# Tuning a nanobody against a DUF4258 protein

Our target is a DUF4258 domain-containing protein from a Caldilineaceae bacterium: MKLFLTAHAQTRMRQRKISETDIQWVLVDPDEIEEYNGEAMAMRAGEERLLKVVYELVADDTYKIITAIAQRRRTRRR

Our starting binder is a nanobody, numbered sequentially along its chain: EVQLVESGGGLVQAGGSLRLSCVASGITISDNALAWYRQPPGNERDWVATIIDDRTNYADSVKGRFTVSRDNAKNTLYLQMNSLEPEDTATYYCWDFEDDIWGQGTLVTVSS

A model of the two together, with the target as the first chain:
Amino acid sequence: MKLFLTAHAQTRMRQRKISETDIQWVLVDPDEIEEYNGEAMAMRAGEERLLKVVYELVADDTYKIITAIAQRRRTRRR
Amino acid sequence: EVQLVESGGGLVQAGGSLRLSCVASGITISDNALAWYRQPPGNERDWVATIIDDRTNYADSVKGRFTVSRDNAKNTLYLQMNSLEPEDTATYYCWDFEDDIWGQGTLVTVSS
């Protein structure tokens, strides 16, 4: 698996404390993938965080990472 | 509390235009990945457009006719819809990817 990180993706990864290993973990076995006309969002839930990776598949096993999102797994009610 | 509130829907004739608004509270529009979806009567929700920072993407059925944008000062997402067709009739929703929050929707009816 090869990752090409856009400058935007690197910034969001730093801000949200998402590593390249986290990106690979999402992409290797995602819980869900949504398609957006040539782009996709893969999602995978860990113990503490739901990670979302927006990417473009530019070749076999090669991903251009557009952004990464971390959502805390919340127990907040209402 | 995170809330998204859509507005600007209504009845319009084919070939007409509308601009939808989605006002956010509890989140900052500029920091989040957002989308427009629509649900035609009696059908499932379909993806319309995505905006992530300055990167936009559109469903083929609306490409060239619809434009998504945001106004960070007003914490508002817009969908400009031009050259409307009866097939565009639907309830339009904005969606926040990060929080998985939907608005209540705004109805657009396009008559021939």

The site spans a set of target strands carrying Tyr36, Glu39, Met41, Lys52, Val54, Glu56, Ile66, Thr67, Ile69 and Gln71, plus Asn37 in a loop and His8, Arg12 and Arg16 on helices. The nanobody meets it mainly through its CDR2 and CDR3 loops, with help from the framework.

Every structure and binding effect here is a computational prediction, and nothing is measured. Each variant swaps binder residues in the baseline, our best design so far, and is judged against it.

## Phenylalanine 97 to tyrosine

This swap is predicted to diminish binding. In CDR3, Phe97 rests against the target's Tyr36 and Met41, while its backbone hydrogen-bonds to Lys52. Tyrosine's extra hydroxyl may suit this greasy patch poorly, but the variant cannot be placed reliably. We keep phenylalanine.

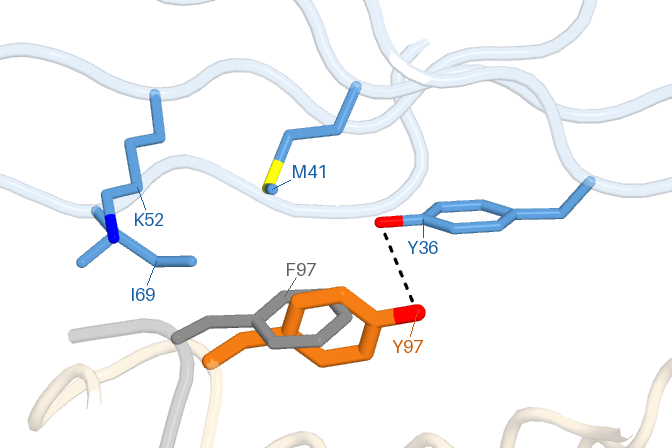
Phenylalanine 97 to tyrosine near the target's Tyr36 and Met41, with the old side chain gray, the new one orange and target residues blue. In every panel, a dashed line is a polar contact in that particular model; only those that persist from model to model count as bonds in the text.

## Aspartate 53 to asparagine

The variant ranks higher and becomes the baseline. In CDR2, Asp53 touches and hydrogen-bonds to the target's His8, whereas Asn53 only touches it. Losing a bond doesn't explain a gain; perhaps a neutral residue is more comfortable here.

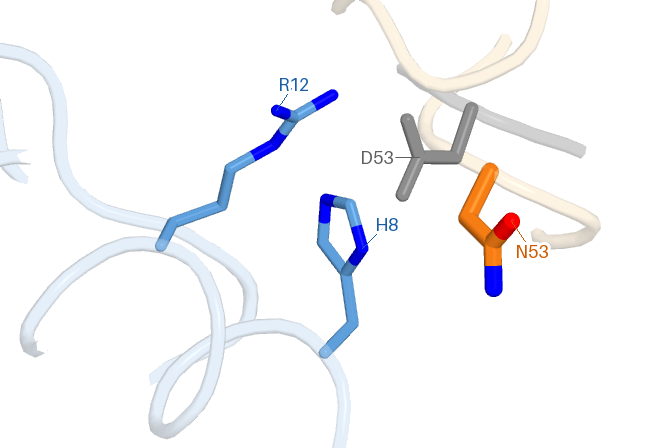
Aspartate 53 to asparagine near the target's His8 and Arg12.

## Asparagine 57 to tyrosine

This one ranks far lower and is dropped. CDR2's Asn57 hydrogen-bonds to the target's Glu39 and to the backbone of Tyr36 and Asn37. A bulky ring probably cannot reproduce that compact network, and no dependable binding arrangement emerges.

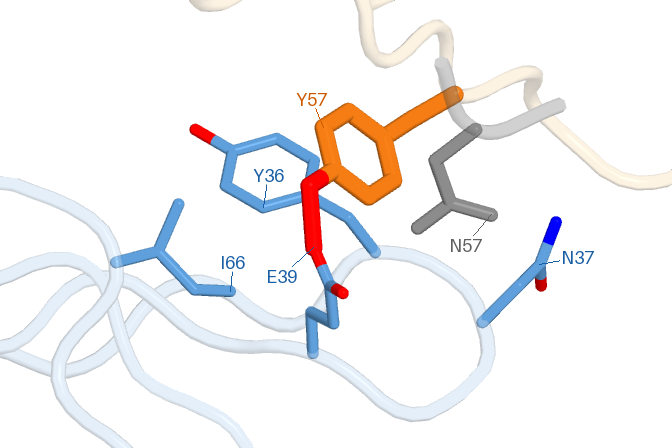
Asparagine 57 to tyrosine near the target's Tyr36, Asn37 and Glu39.

## Asparagine 57 to tyrosine, tryptophan 95 to lysine, phenylalanine 97 to threonine, aspartate 100 to asparagine

Together these are predicted to diminish binding sharply, so the baseline stands. The variant, whose placement is uncertain, strips two CDR3 rings from beside the target's Tyr36 and Met41. But Tyr57 is already costly alone, so we learn little about the other swaps.

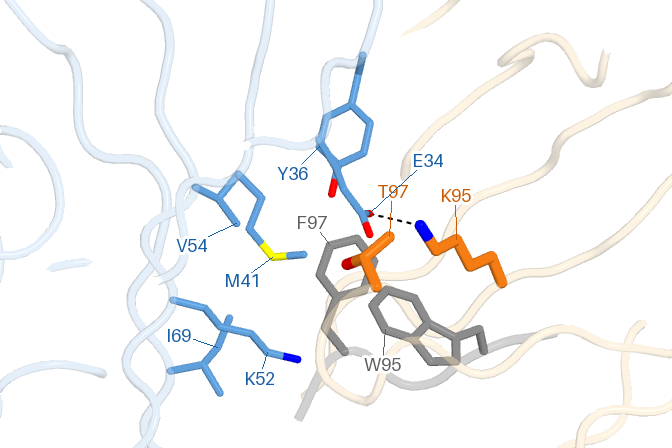
Phenylalanine 97 to threonine and tryptophan 95 to lysine near the target's Tyr36, Met41 and Lys52.

## Aspartate 31 to arginine, asparagine 53 to arginine, arginine 55 to lysine, phenylalanine 97 to leucine

This combination is predicted to bind more weakly, and we leave it. Where Phe97 reaches the target's Tyr36, Met41, Val54 and Ile69, leucine reaches only Tyr36. In CDR2, Lys55 keeps arginine's salt bridge to Glu56 but loses the one to Glu39, and Arg53 lies against Ile66 instead of His8. In CDR1, position 31 loses its backbone bond to Arg12. New hydrogen bonds elsewhere apparently don't compensate.

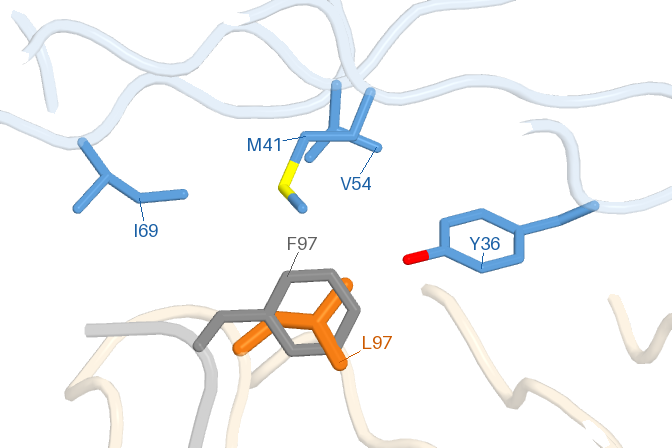
Phenylalanine 97 to leucine near the target's Tyr36, Met41, Val54 and Ile69.

## Aspartate 31 to tryptophan, glutamate 98 to glutamine, aspartate 99 to lysine, aspartate 100 to histidine

The variant ranks much lower and is discarded. Four acids disappear, including CDR3's Glu98, which forms a salt bridge with the target's Arg16. Losing negative charge near Arg12, Arg16 and Lys52 is a plausible cause, though we have no trustworthy model to check.

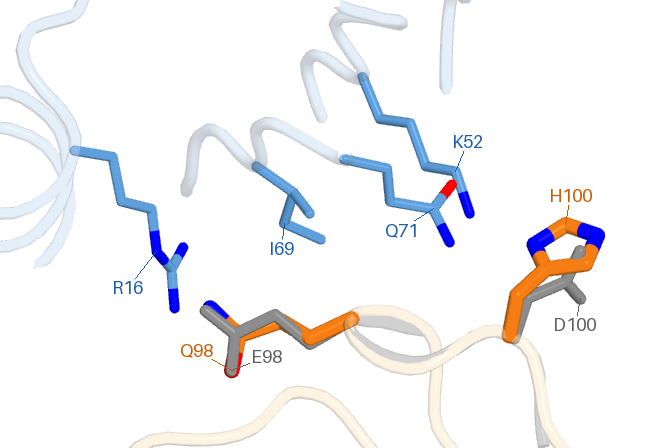
Glutamate 98 to glutamine and aspartate 100 to histidine, laid onto the earlier design's pose near the target's Arg16, Lys52 and Gln71.

## Asparagine 53 to serine, glutamate 98 to tryptophan, aspartate 99 to threonine, aspartate 100 to glutamate

These swaps are predicted to diminish binding greatly, and none is kept. Again the binder's position is unclear, and again the acid facing the target's Arg16 is gone. That makes position 98 a suspect, without isolating it.

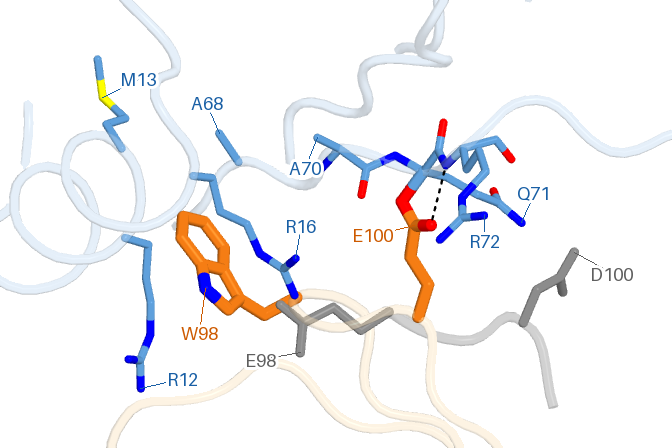
Glutamate 98 to tryptophan and aspartate 100 to glutamate near the target's Arg12, Arg16 and Gln71.

## Asparagine 32 to histidine, leucine 34 to methionine, phenylalanine 97 to methionine, aspartate 100 to serine

This set is predicted to boost binding, and all four swaps enter the baseline. Asp100 only grazes the target's Lys52 and Gln71, but Ser100 hydrogen-bonds to both. Flexible, nonpolar Met97 retains Tyr36, Met41 and the backbone bond to Lys52, while giving up Val54 and Ile69. In CDR1, neither His32 nor Met34 holds a lasting contact. Serine's bonds are an appealing explanation, but the credit belongs to the group.

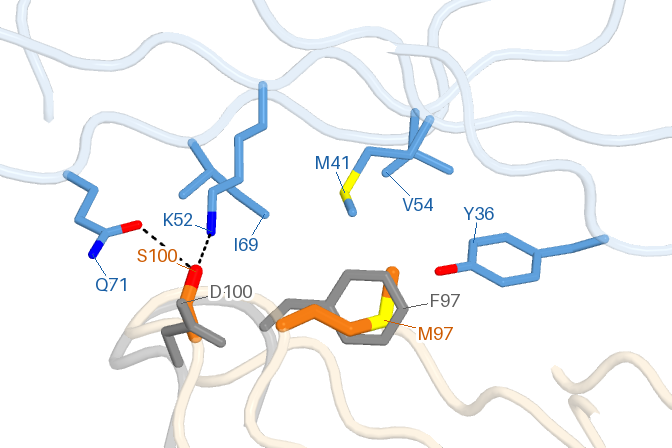
Phenylalanine 97 to methionine and aspartate 100 to serine near the target's Tyr36, Met41, Lys52 and Gln71.

## Methionine 97 to histidine

Here the ranking falls steeply, so methionine stays. As with tyrosine, the complex cannot be modelled with confidence. Both results suggest that the target's Tyr36 and Met41 prefer a nonpolar partner.

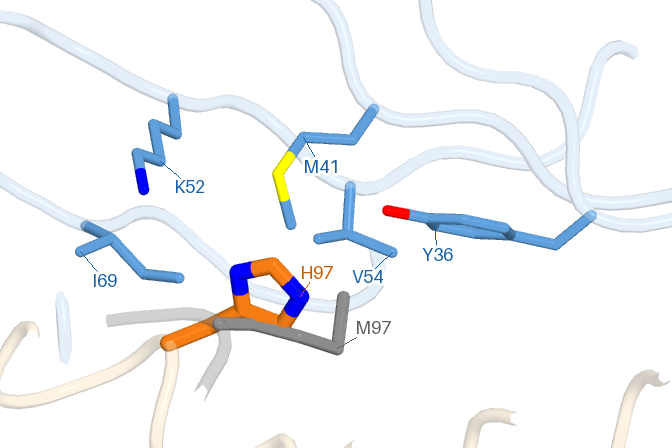
Methionine 97 to histidine near the target's Tyr36 and Met41.

## Alanine 33 to serine, aspartate 54 to threonine, aspartate 99 to threonine, serine 100 to aspartate

The variant ranks lower and is set aside. Asp100 trades serine's hydrogen bonds to the target's Lys52 and Gln71 for a salt bridge with Lys52, and Met97 loses touch with Met41. Thr99 preserves a backbone bond to Gln71, while positions 33 and 54 make little or no contact. A new salt bridge, then, doesn't guarantee a better design.

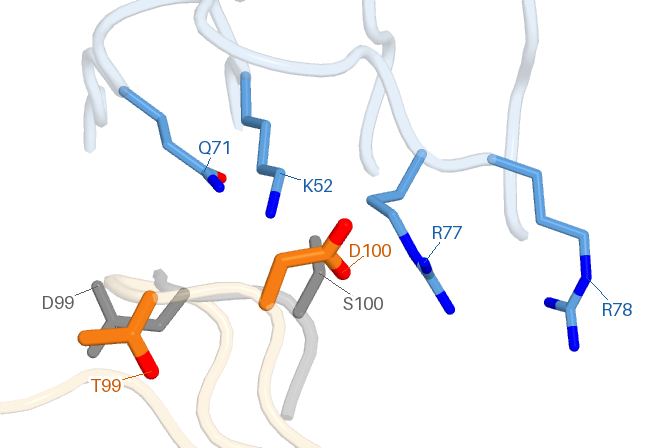
Serine 100 to aspartate and aspartate 99 to threonine near the target's Lys52 and Gln71.

## Isoleucine 52 to tryptophan, arginine 55 to glutamine, asparagine 57 to aspartate, serine 100 to glutamate

This variant is predicted to bind far more weakly, and the baseline holds. The binder's Ile52 nestles against the target's Val54, Ile66 and Thr67, where tryptophan may be too large. Gln55 cannot form salt bridges with Glu39 and Glu56, and Asp57 would bring an acid beside Glu39. Without a reliable structure, we cannot apportion blame.

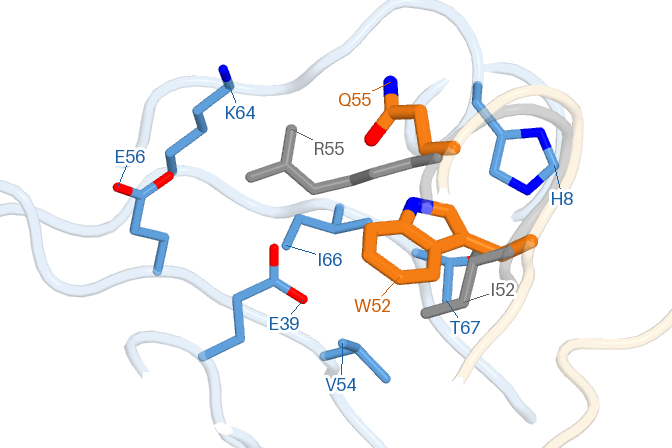
Isoleucine 52 to tryptophan and arginine 55 to glutamine, laid onto the earlier design's pose near the target's Glu39, Val54, Glu56 and Ile66.

## Asparagine 53 to glycine

Predicted binding is essentially unchanged, and we keep asparagine. Glycine only brushes the target's His8, so the side chain's contact there seems to contribute little.

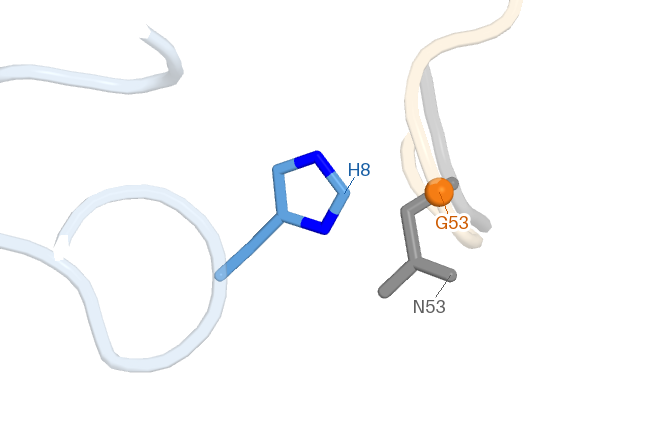
Asparagine 53 to glycine near the target's His8.

## Asparagine 53 to aspartate, asparagine 57 to histidine, tyrosine 58 to histidine, aspartate 99 to asparagine

The combination ranks far lower and is not retained. Its binding geometry is unresolved, but it removes Asn57's hydrogen-bonding amide and restores the less favored Asp53. Positions 58 and 99 bond to the target's Asn37 and Gln71 through their backbones, so those swaps are harder to read.

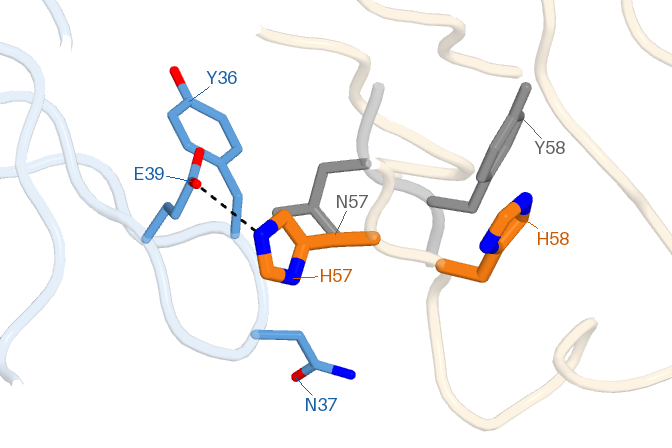
Asparagine 57 to histidine and tyrosine 58 to histidine near the target's Tyr36, Asn37 and Glu39.

## Histidine 32 to asparagine, asparagine 53 to aspartate, methionine 97 to phenylalanine, serine 100 to aspartate

Restoring these starting residues is predicted to diminish binding substantially, so we keep the baseline. Asp100 loses serine's hydrogen bonds to the target's Lys52 and Gln71. Phe97 touches Tyr36 and Ile69 but lacks the Met41 contact and the backbone bond to Lys52. The result supports the earlier gains collectively.

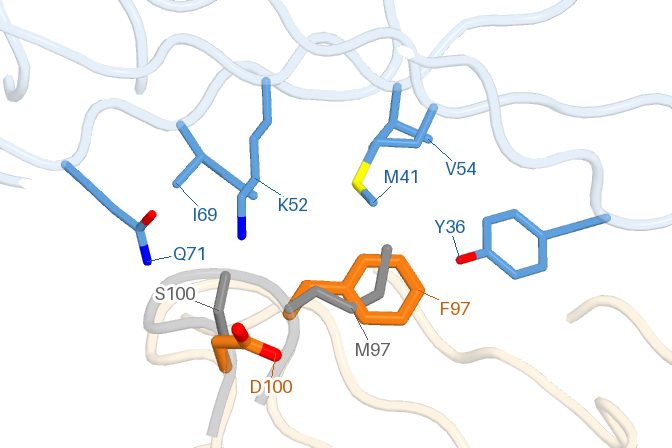
Methionine 97 to phenylalanine and serine 100 to aspartate near the target's Tyr36, Met41, Lys52 and Gln71.

## Glutamate 98 to histidine

This single swap ranks much lower, and glutamate stays. Histidine still leans on the target's Ile69, but the salt bridge to Arg16 vanishes, and a new backbone bond from the binder's Asp31 to Arg16 doesn't rescue it. This is our cleanest evidence that position 98 needs a negative charge.

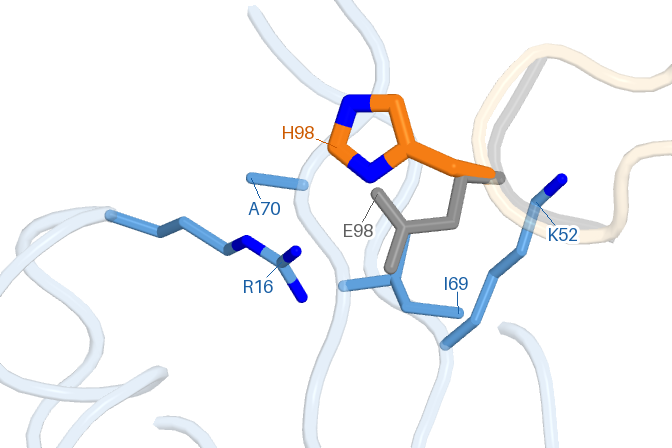
Glutamate 98 to histidine near the target's Arg16 and Ile69.

## Methionine 97 to isoleucine

Isoleucine is predicted to bind more weakly, so methionine remains. Ile97 keeps the target's Met41 and the backbone bond to Lys52, but both it and the binder's Thr50 lose contact with Tyr36. Being nonpolar seems insufficient; a shorter, branched side chain may fit this surface less well.

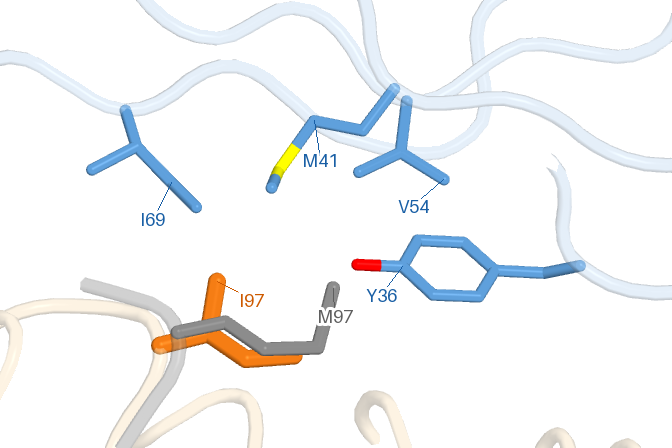
Methionine 97 to isoleucine near the target's Tyr36 and Met41.

## Isoleucine 29 to leucine, asparagine 53 to glycine, glutamate 98 to aspartate, aspartate 99 to threonine

Together these are predicted to boost binding, and the variant becomes the baseline. Asp98 preserves the salt bridge to the target's Arg16 and the contact with Ile69, while Thr99 keeps the backbone bond to Gln71. The binder's Asp31 gains a backbone bond to Arg16. CDR1's Leu29 has no persistent contact, and Gly53 makes little difference alone. With so much unchanged, the contacts don't single out a cause.

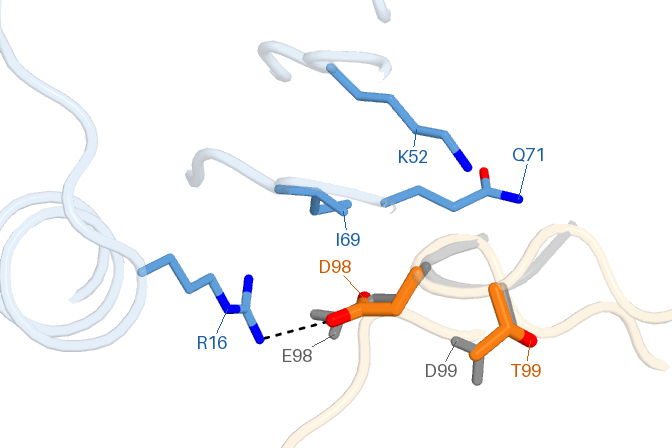
Glutamate 98 to aspartate and aspartate 99 to threonine near the target's Arg16, Ile69 and Gln71.

## What this target wants

That last variant is our best design: EVQLVESGGGLVQAGGSLRLSCVASGITLSDHAMAWYRQPPGNERDWVATIIGDRTNYADSVKGRFTVSRDNAKNTLYLQMNSLEPEDTATYYCWDMDTSIWGQGTLVTVSS

It ranks far higher than the start, with a confidently predicted interface. It carries forward Leu29, His32, Met34, Gly53, Met97, Asp98, Thr99 and Ser100.

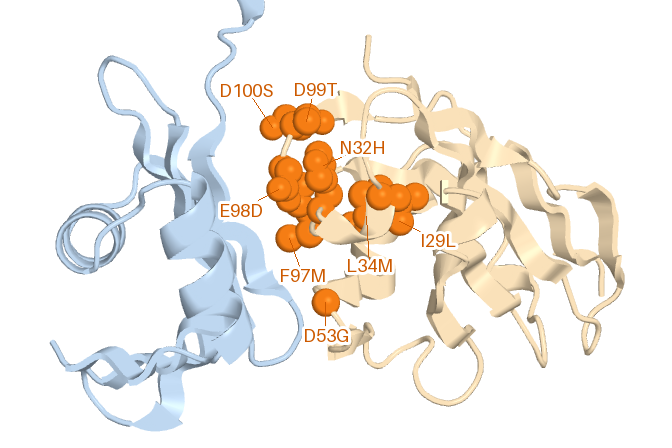
The whole final complex, with the target pale blue, the binder pale orange and the side chains that differ from the start as orange spheres.

In CDR3, the predictions favor an acid at position 98 facing the target's Arg16, and a nonpolar side chain at 97, such as methionine, that covers both Tyr36 and Met41. They also favor a small hydroxyl at 100 bonding to Lys52 and Gln71, although serine is only tested alongside other swaps.

In CDR2, they favor keeping Asn57 against the target's backbone and Glu39, with a neutral asparagine or glycine at 53. Grouped swaps give softer support to Ile52 on the hydrophobic strands and Arg55 between Glu39 and Glu56. The framework's Tyr37, Trp47 and Asp60 hold the target's Tyr36 and Asn37, but remain untested.

Above all, the predictions argue against rings at 57, polar rings at 97, and removing the negative charge at 98.